# Side-chain chemistry for a minibinder against a Clostridium DUF3168 protein

A protein surface made mostly of β-strands poses an awkward chemical problem when it mixes greasy side chains with charged ones. Covering the greasy groups is favorable, but every polar group stripped of water needs a new partner. Our target, a DUF3168 domain-containing protein from Clostridium, presents such a site to an 88-residue minibinder. Every structure and outcome here is a computed prediction, and none rests on a binding measurement.

Target sequence: MQDNTEIFTILNAIASTEYQYPQSLVTASTNGQGVPADFFPVISYFDSNHNAMQYQDGKSIIEDIEYTVDVWERANPNTGELISIYSNVDKALRDNGYRRITFANLYETVTQINHYSMRYKKAFEET

Starting binder: GPDGEPQIIRVEVWLEDGESRVIDFTIPPGKPSDADVAALVNQLPKDDLKARINVLDILITAAKRAGNPDLAARLKEEYERVKRELNR

This is the structural model for those sequences.
Amino acid sequence: MQDNTEIFTILNAIASTEYQYPQSLVTASTNGQGVPADFFPVISYFDSNHNAMQYQDGKSIIEDIEYTVDVWERANPNTGELISIYSNVDKALRDNGYRRITFANLYETVTQINHYSMRYKKAFEET
Amino acid sequence: GPDGEPQIIRVEVWLEDGESRVIDFTIPPGKPSDADVAALVNQLPKDDLKARINVLDILITAAKRAGNPDLAARLKEEYERVKRELNR
């Protein structure tokens, strides 16, 4: 199985990054329950699909992996400052060969959180 | 429900032919009618099963985010139906 070291390294260079970060913790942070005002931005990722491809001439197997990448951003309630990183995330992934296949801002008006939900694909050679 | 108005979610999706589409979906605030579900499903990319799955995944996330588990469940049923069709 292709490990996720590359995508984690890319994402974690931008902001705090967790594998499959649960939405319930993001919701808790918006209610002021035990998280710092500077909790955001936060990145979550996971490998959501693996599509195996094989060469007929017996050469290496190529696997096209889909990743789900979530970015949550919210203005600091004490200072009003918004640190916006979703475009930097997208550029960093594209610069490393990840192709974006979906994008949506799932903005929640009550909590004022921008939830950028994105999916990417990249082909890897299995060795 | 009484806490929210319908939410419009703009989804950008890339098709198998390399082109992208931007689709605006209206997420109902409460328990969805059959008509609500049909309206969402009818907006999905036509004749591109992978794109349909990719958009459904975003809509399921949006429904869960909106606190609408009934809608999420209905969309998951369609997701599984399309996934079975893709794998035939």

The binder meets the target mainly with its first strand and second helix. Each candidate carries one or two replacements in the binder and is compared with the parent, meaning the best design so far.

## Arg10Val and Val11Ile

Both strand residues only graze the target, near its Phe103 and Ala104. Predicted affinity falls. The new side chains remain just as peripheral, but the helix contacts shift: binder Ile58 trades the target's Ser117 for Ala104 and Leu106, while binder Ala62 and Arg65 lose their partners. The loss may be indirect, and neither replacement can be singled out.

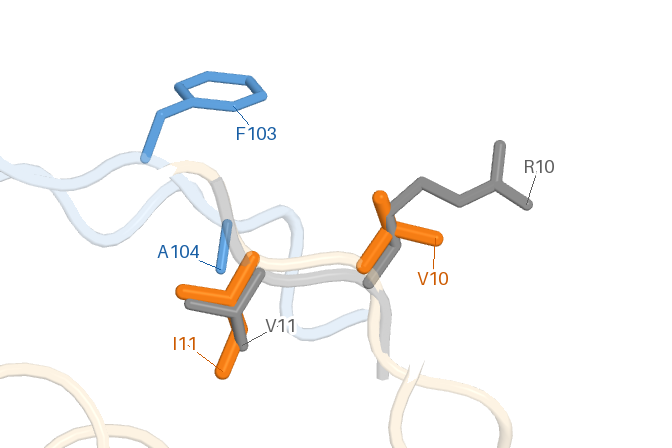
Arg10Val and Val11Ile near Phe103 and Ala104, with old side chains in gray, new ones in orange and target residues in blue. Only one of the repeated predictions is pictured each time, with dashes for its possible hydrogen bonds; the text follows the consensus of the predictions, so the two can differ.

## Val11Tyr and Arg65Leu

Val11 brushes the target's Phe103 and Ala104, and Arg65, on the helix, rests against the target's Gln23. The result is a large predicted loss. No reliable binding geometry emerges, so crowding by the tyrosine or removal of a polar group at 65 can only be guesses.

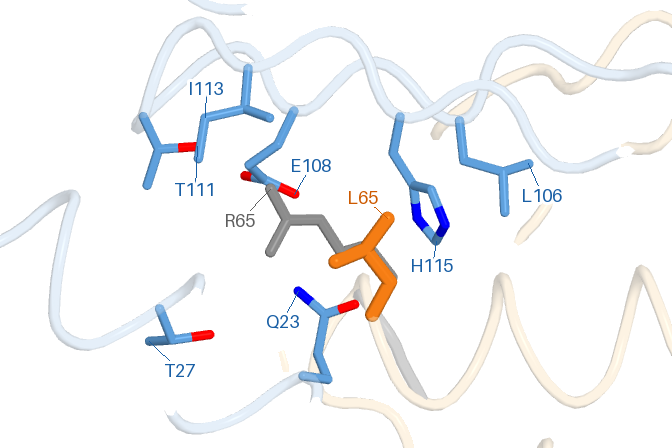
Arg65Leu overlaid on the parent's pose, near target Gln23, Leu106, Glu108 and His115.

## Glu12Phe and Val13Met

Glu12 forms a salt bridge with the target's Arg100 and a backbone hydrogen bond with its Phe103, while Val13 sits against its Thr102. Predicted affinity falls sharply. The complex cannot be modelled with confidence. Phenylalanine cannot form the salt bridge, though the longer methionine may share the blame.

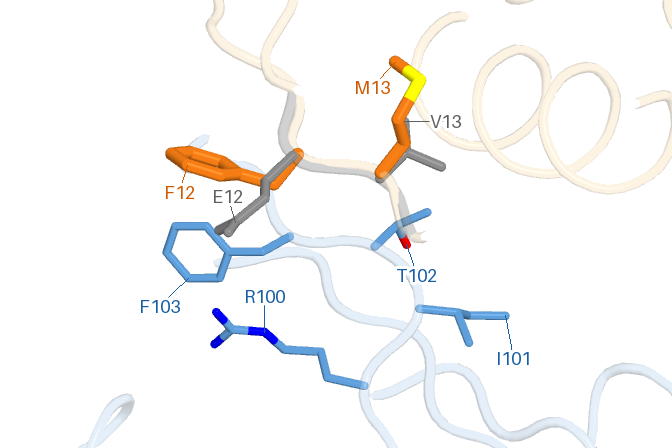
Glu12Phe and Val13Met overlaid on the parent's pose, beside target Arg100, Ile101, Thr102 and Phe103.

## Ile58Leu

From the helix, Ile58 contacts the target's Thr102 and Ser117. The predicted effect is neutral, and the parent stays. Leucine keeps Thr102 and exchanges Ser117 for Ala104, apparently an even trade between nonpolar side chains of equal size.

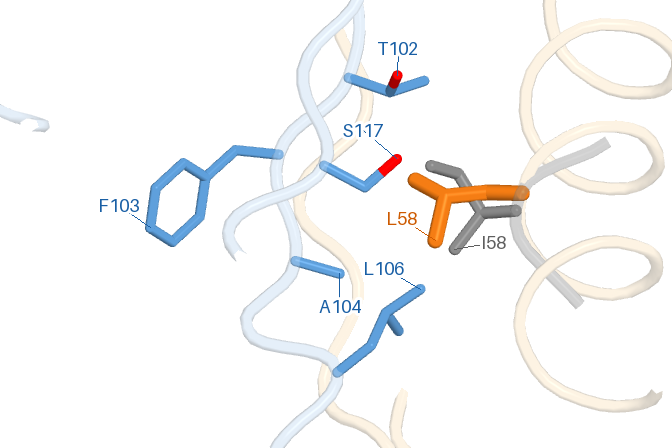
Ile58Leu with target Thr102, Ala104 and Ser117.

## Arg10Tyr and Asp57Leu

Arg10 lies at the fringe of the interface, and Asp57, on the helix, makes a salt bridge with the target's Arg119. This candidate shows a large predicted loss. It has no dependable pose to inspect. Leaving Arg119 without its counter-charge is a plausible cause, but the tyrosine could contribute too.

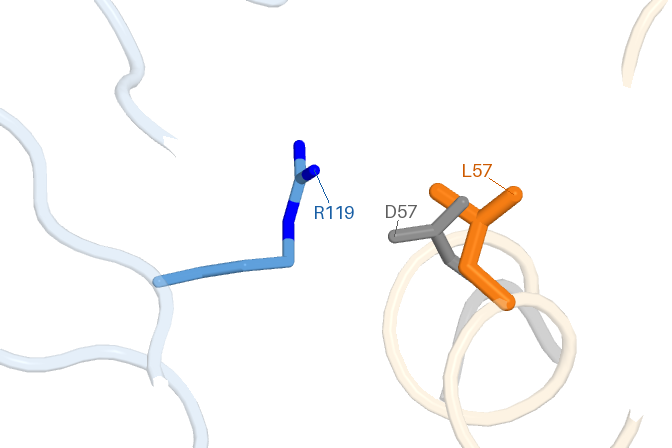
Asp57Leu beside target Arg119.

## Asp57Asn

Here the aspartate paired with the target's Arg119 becomes an amide of similar shape. The predicted effect is negative. Asparagine still touches Arg119, but the salt bridge is gone. Binder Ile58 also moves from the target's Ser117 to Ala104, and binder Ala62 leaves Leu106. Since size hardly changes, the charge is probably what matters.

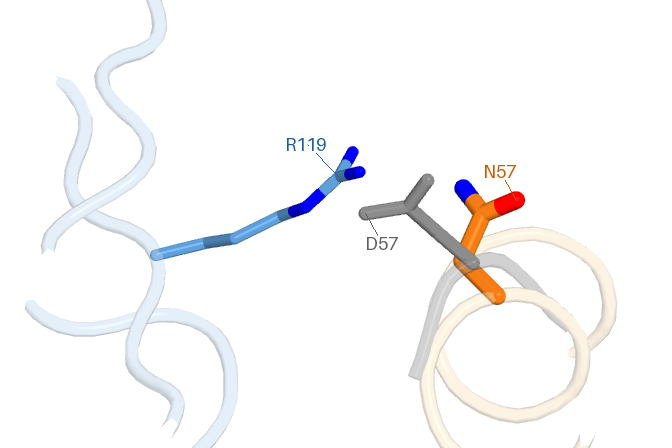
Asp57Asn beside target Arg119.

## Arg10Phe and Thr61Ile

Arg10 makes only glancing contact, whereas Thr61, on the helix, leans on the target's Leu106. Predicted affinity falls. Phenylalanine stays peripheral, and isoleucine keeps the Leu106 contact while neighboring Ala62 loses it. The bulkier residue might nudge the helix, but this pair cannot establish that.

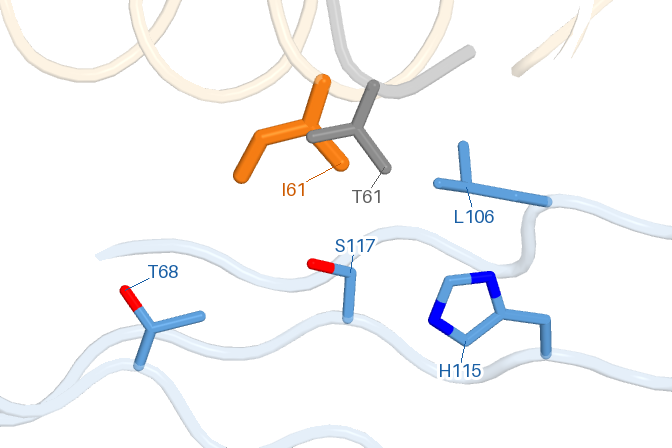
Thr61Ile with target Leu106, His115 and Ser117.

## Glu12Leu and Asp57Ala

These binder carboxylates pair with the target's Arg100 and Arg119, respectively. The predicted effect is strongly negative. No trustworthy complex is obtained. Neither new side chain can make a salt bridge, which likely explains the loss, although their shares are unknown.

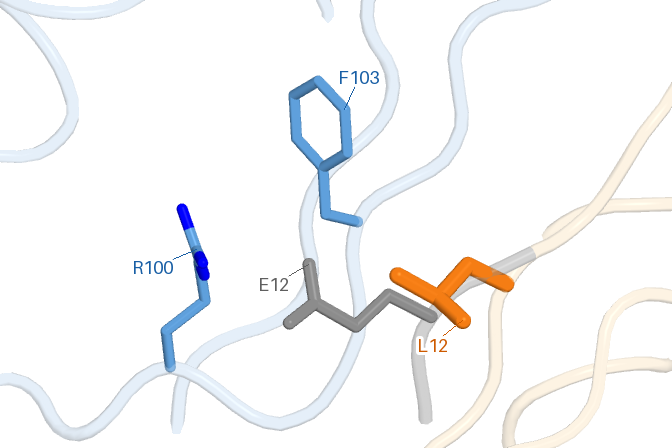
Glu12Leu near target Arg100 and Phe103.

## Arg10Phe

Now Arg10, which skims the target's Phe103, Ala104 and Asn105, is replaced alone. There is a predicted loss. Phenylalanine skims the same residues, so the contacts offer no explanation. The result does mean that Thr61Ile need not have caused the earlier loss.

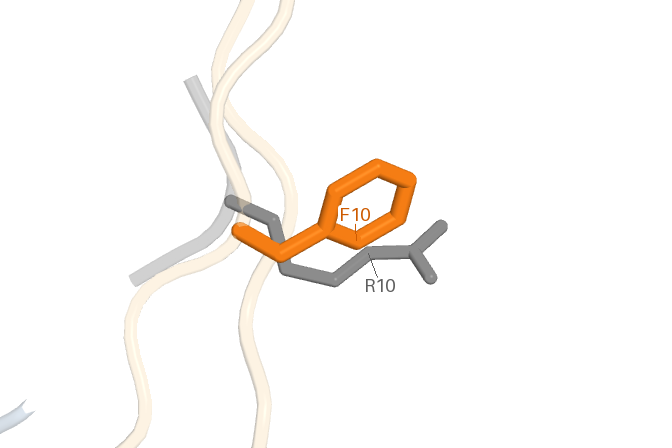
Arg10Phe, with no target residue close enough to be drawn.

## Arg65Glu

This replacement reverses the charge of the helix residue that rests on the target's Gln23. Predicted affinity rises, and the candidate becomes the parent. Glutamate lies against the target's His115 and hydrogen-bonds to it. A carboxylate can accept a bond from the histidine ring, which arginine's side chain cannot, and that probably accounts for the gain.

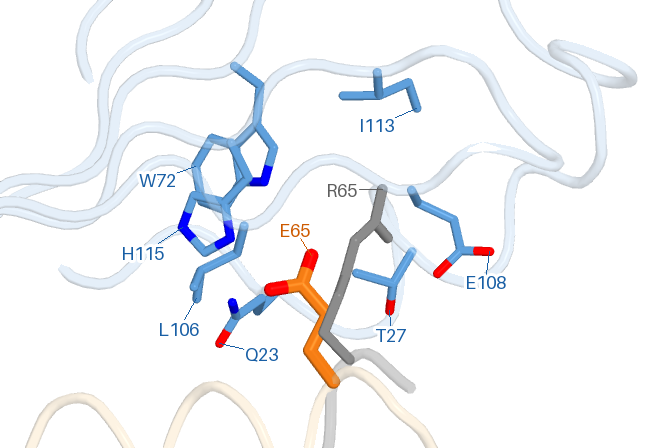
Arg65Glu with target Gln23, Glu108 and His115.

## Val13Glu and Asp57Asn

Val13 covers the target's Thr102, and Asp57 pairs with its Arg119. The outcome is a predicted loss. Glu13 only grazes the target's Ile101, Asn57 scarcely reaches Arg119, and binder Glu12 loses its bridge to Arg100. Binder Glu12 and Trp14 gain packing against Phe103, and binder Glu16 gains a salt bridge to the target's Lys121, but these apparently fail to compensate. Asp57Asn is unfavorable alone, so the part played by Val13Glu is uncertain.

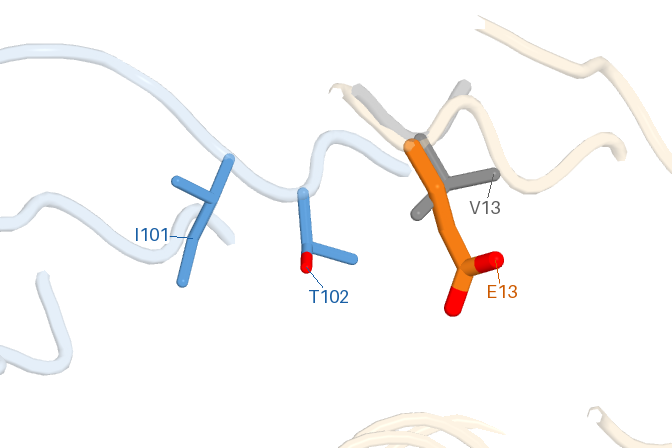
Val13Glu beside target Ile101 and Thr102.

## Glu12Asp

The side chain bridging to the target's Arg100 is shortened by one carbon. Predicted affinity falls. Aspartate retains the salt bridge and the backbone bond to the target's Phe103, and even adds packing against Phe103, so the contacts leave this loss unexplained.

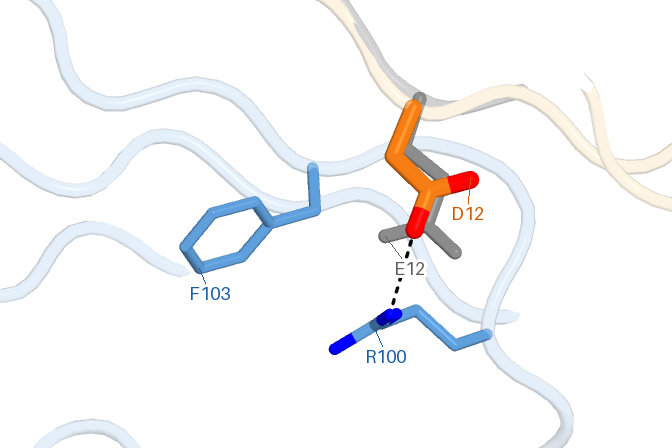
Glu12Asp with target Arg100 and Phe103.

## Ile58Val and Glu65Asp

Both helix residues are shortened: Ile58 touches the target's Thr102 and Ser117, and Glu65 bonds to its His115. The predicted effect is positive, and both replacements pass into the new parent. Valine keeps only Thr102, while aspartate hydrogen-bonds to the target's Gln23 as well as His115. Shorter side chains may let the helix seat better, but neither earns the credit alone.

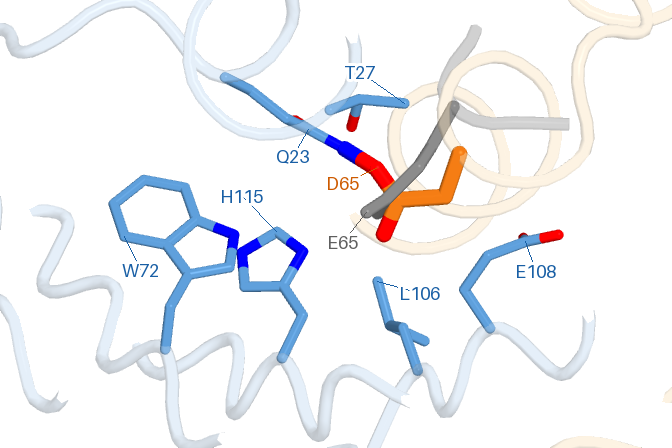
Glu65Asp with target Gln23, Glu108 and His115.

## Asn54Leu

Asn54, on the helix, touches the target's Ile101 and hydrogen-bonds to its Arg119. Predicted affinity holds about level, so asparagine stays. Leucine contacts Ile101, Thr102 and Arg119, and the added packing may roughly offset the lost hydrogen bond.

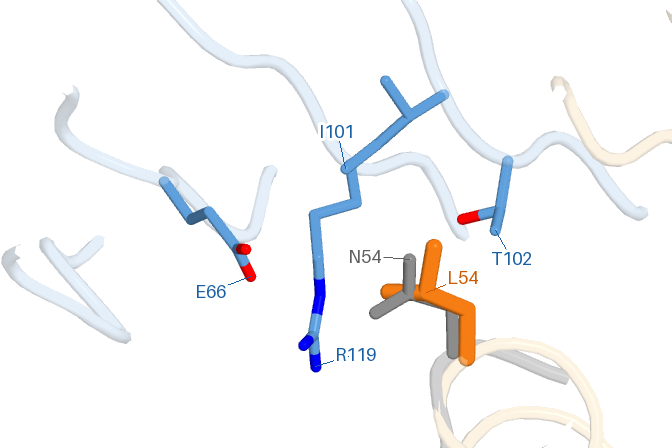
Asn54Leu with target Ile101, Thr102 and Arg119.

## Pro2Ser

Pro2 sits in a loop at the binder's N-terminus and has no lasting contact with the target. The predicted effect is negligible, and the parent is kept. Serine finds no partner either, as one might expect away from the interface.

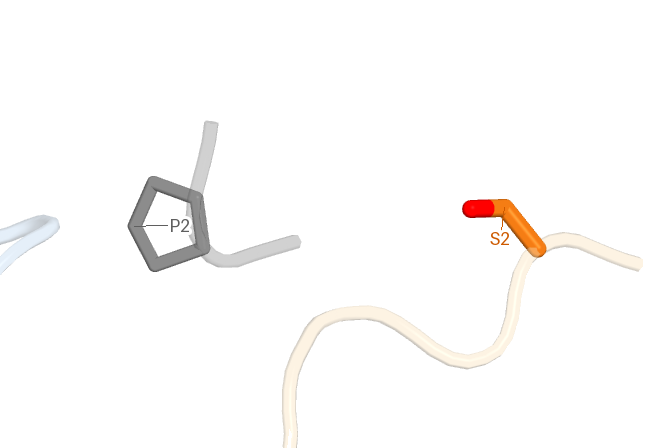
Pro2Ser with the old binder overlaid on the new pose and no target residue close enough to be drawn.

## Trp14Leu

In the parent, Trp14 spreads over the target's Arg100, Ile101 and Thr102, and its backbone hydrogen-bonds to Ile101. This candidate brings a predicted gain and becomes the parent. Leucine keeps the backbone bond and packs against Ile101 alone. Less contact does not obviously explain a gain, though a smaller side chain may fit more easily beside the paired strands.

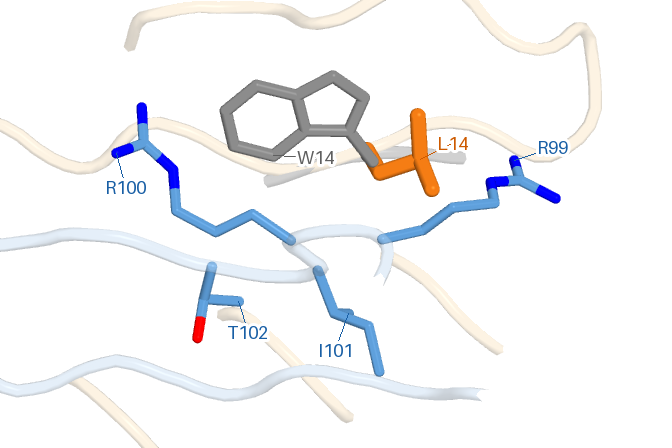
Trp14Leu with target Arg100, Ile101 and Thr102.

## Leu14Val and Asp65Met

Leu14 lies against the target's Ile101. Asp65 bonds to the target's His115 while sitting close to the like charge of its Glu108. Predicted affinity falls. Valine preserves both the packing and the backbone bond at Ile101, but methionine merely touches His115. The missing hydrogen bond is the likelier cause, despite relief of the charge repulsion, although valine is not tested separately.

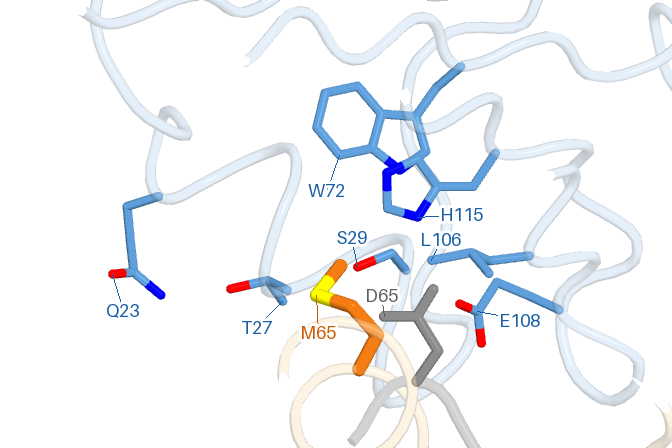
Asp65Met with target Gln23, Glu108 and His115.

## Glu12Asp alongside Leu14, Val58 and Asp65

Glu12 still pairs with the target's Arg100 and Phe103 when this replacement is tried in the current parent. Predicted affinity is essentially unchanged, and glutamate stays. Aspartate again keeps both interactions. Its earlier cost may therefore depend on the surrounding residues.

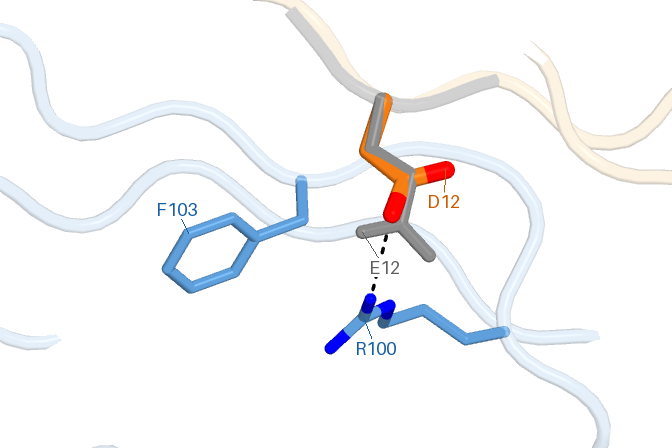
Glu12Asp in the current parent, with target Arg100 and Phe103.

## Arg88Gln

Arg88 ends the binder chain and makes no persistent contact with the target. There is no appreciable predicted gain or loss, and the parent is retained. Glutamine is equally unengaged, so this charge seems to matter little.

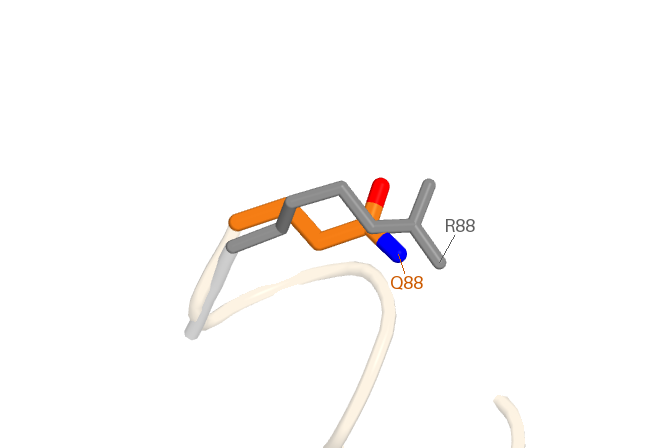
Arg88Gln, with no target residue close enough to be drawn.

## What the predictions favor

The best design carries Trp14Leu, Ile58Val and Arg65Asp, the last reached by way of glutamate. It shows a large predicted gain over the starting binder, and its interface is modelled with confidence.

Final binder: GPDGEPQIIRVEVLLEDGESRVIDFTIPPGKPSDADVAALVNQLPKDDLKARINVLDVLITAAKDAGNPDLAARLKEEYERVKRELNR

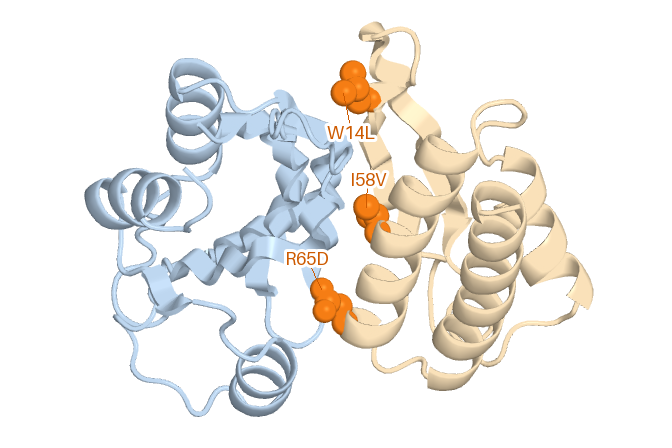
The final complex, with the target in pale blue, the binder in pale orange and side chains that differ from the start as orange spheres.

The predictions favor a binder strand paired with the target's, through backbone bonds from binder positions 12 and 14 to Phe103 and Ile101. Binder Gln7 adds a hydrogen bond to the backbone of the target's Tyr107.

Carboxylates are preferred at three binder positions: 12 for the target's Arg100, 57 for its Arg119, and 65 for its His115, even with Glu108 nearby. Glutamate is the safer choice at 12, and aspartate serves at 57 and 65.

Modest side chains supply the packing. Binder Leu14 and Asn54 meet the target's Ile101, Val13 and Val58 meet Thr102, and Ile9, Thr61 and Ala62 meet Leu106. Leucine is tolerated at 54 and 58, and the tested terminal positions seem indifferent.

The predictions argue against neutralizing the carboxylates, keeping tryptophan at 14, or making Arg10 hydrophobic, even though it hardly touches the target. Every candidate that introduces an aromatic ring at positions 10 to 12 loses predicted affinity, although most carry a second replacement that may share responsibility.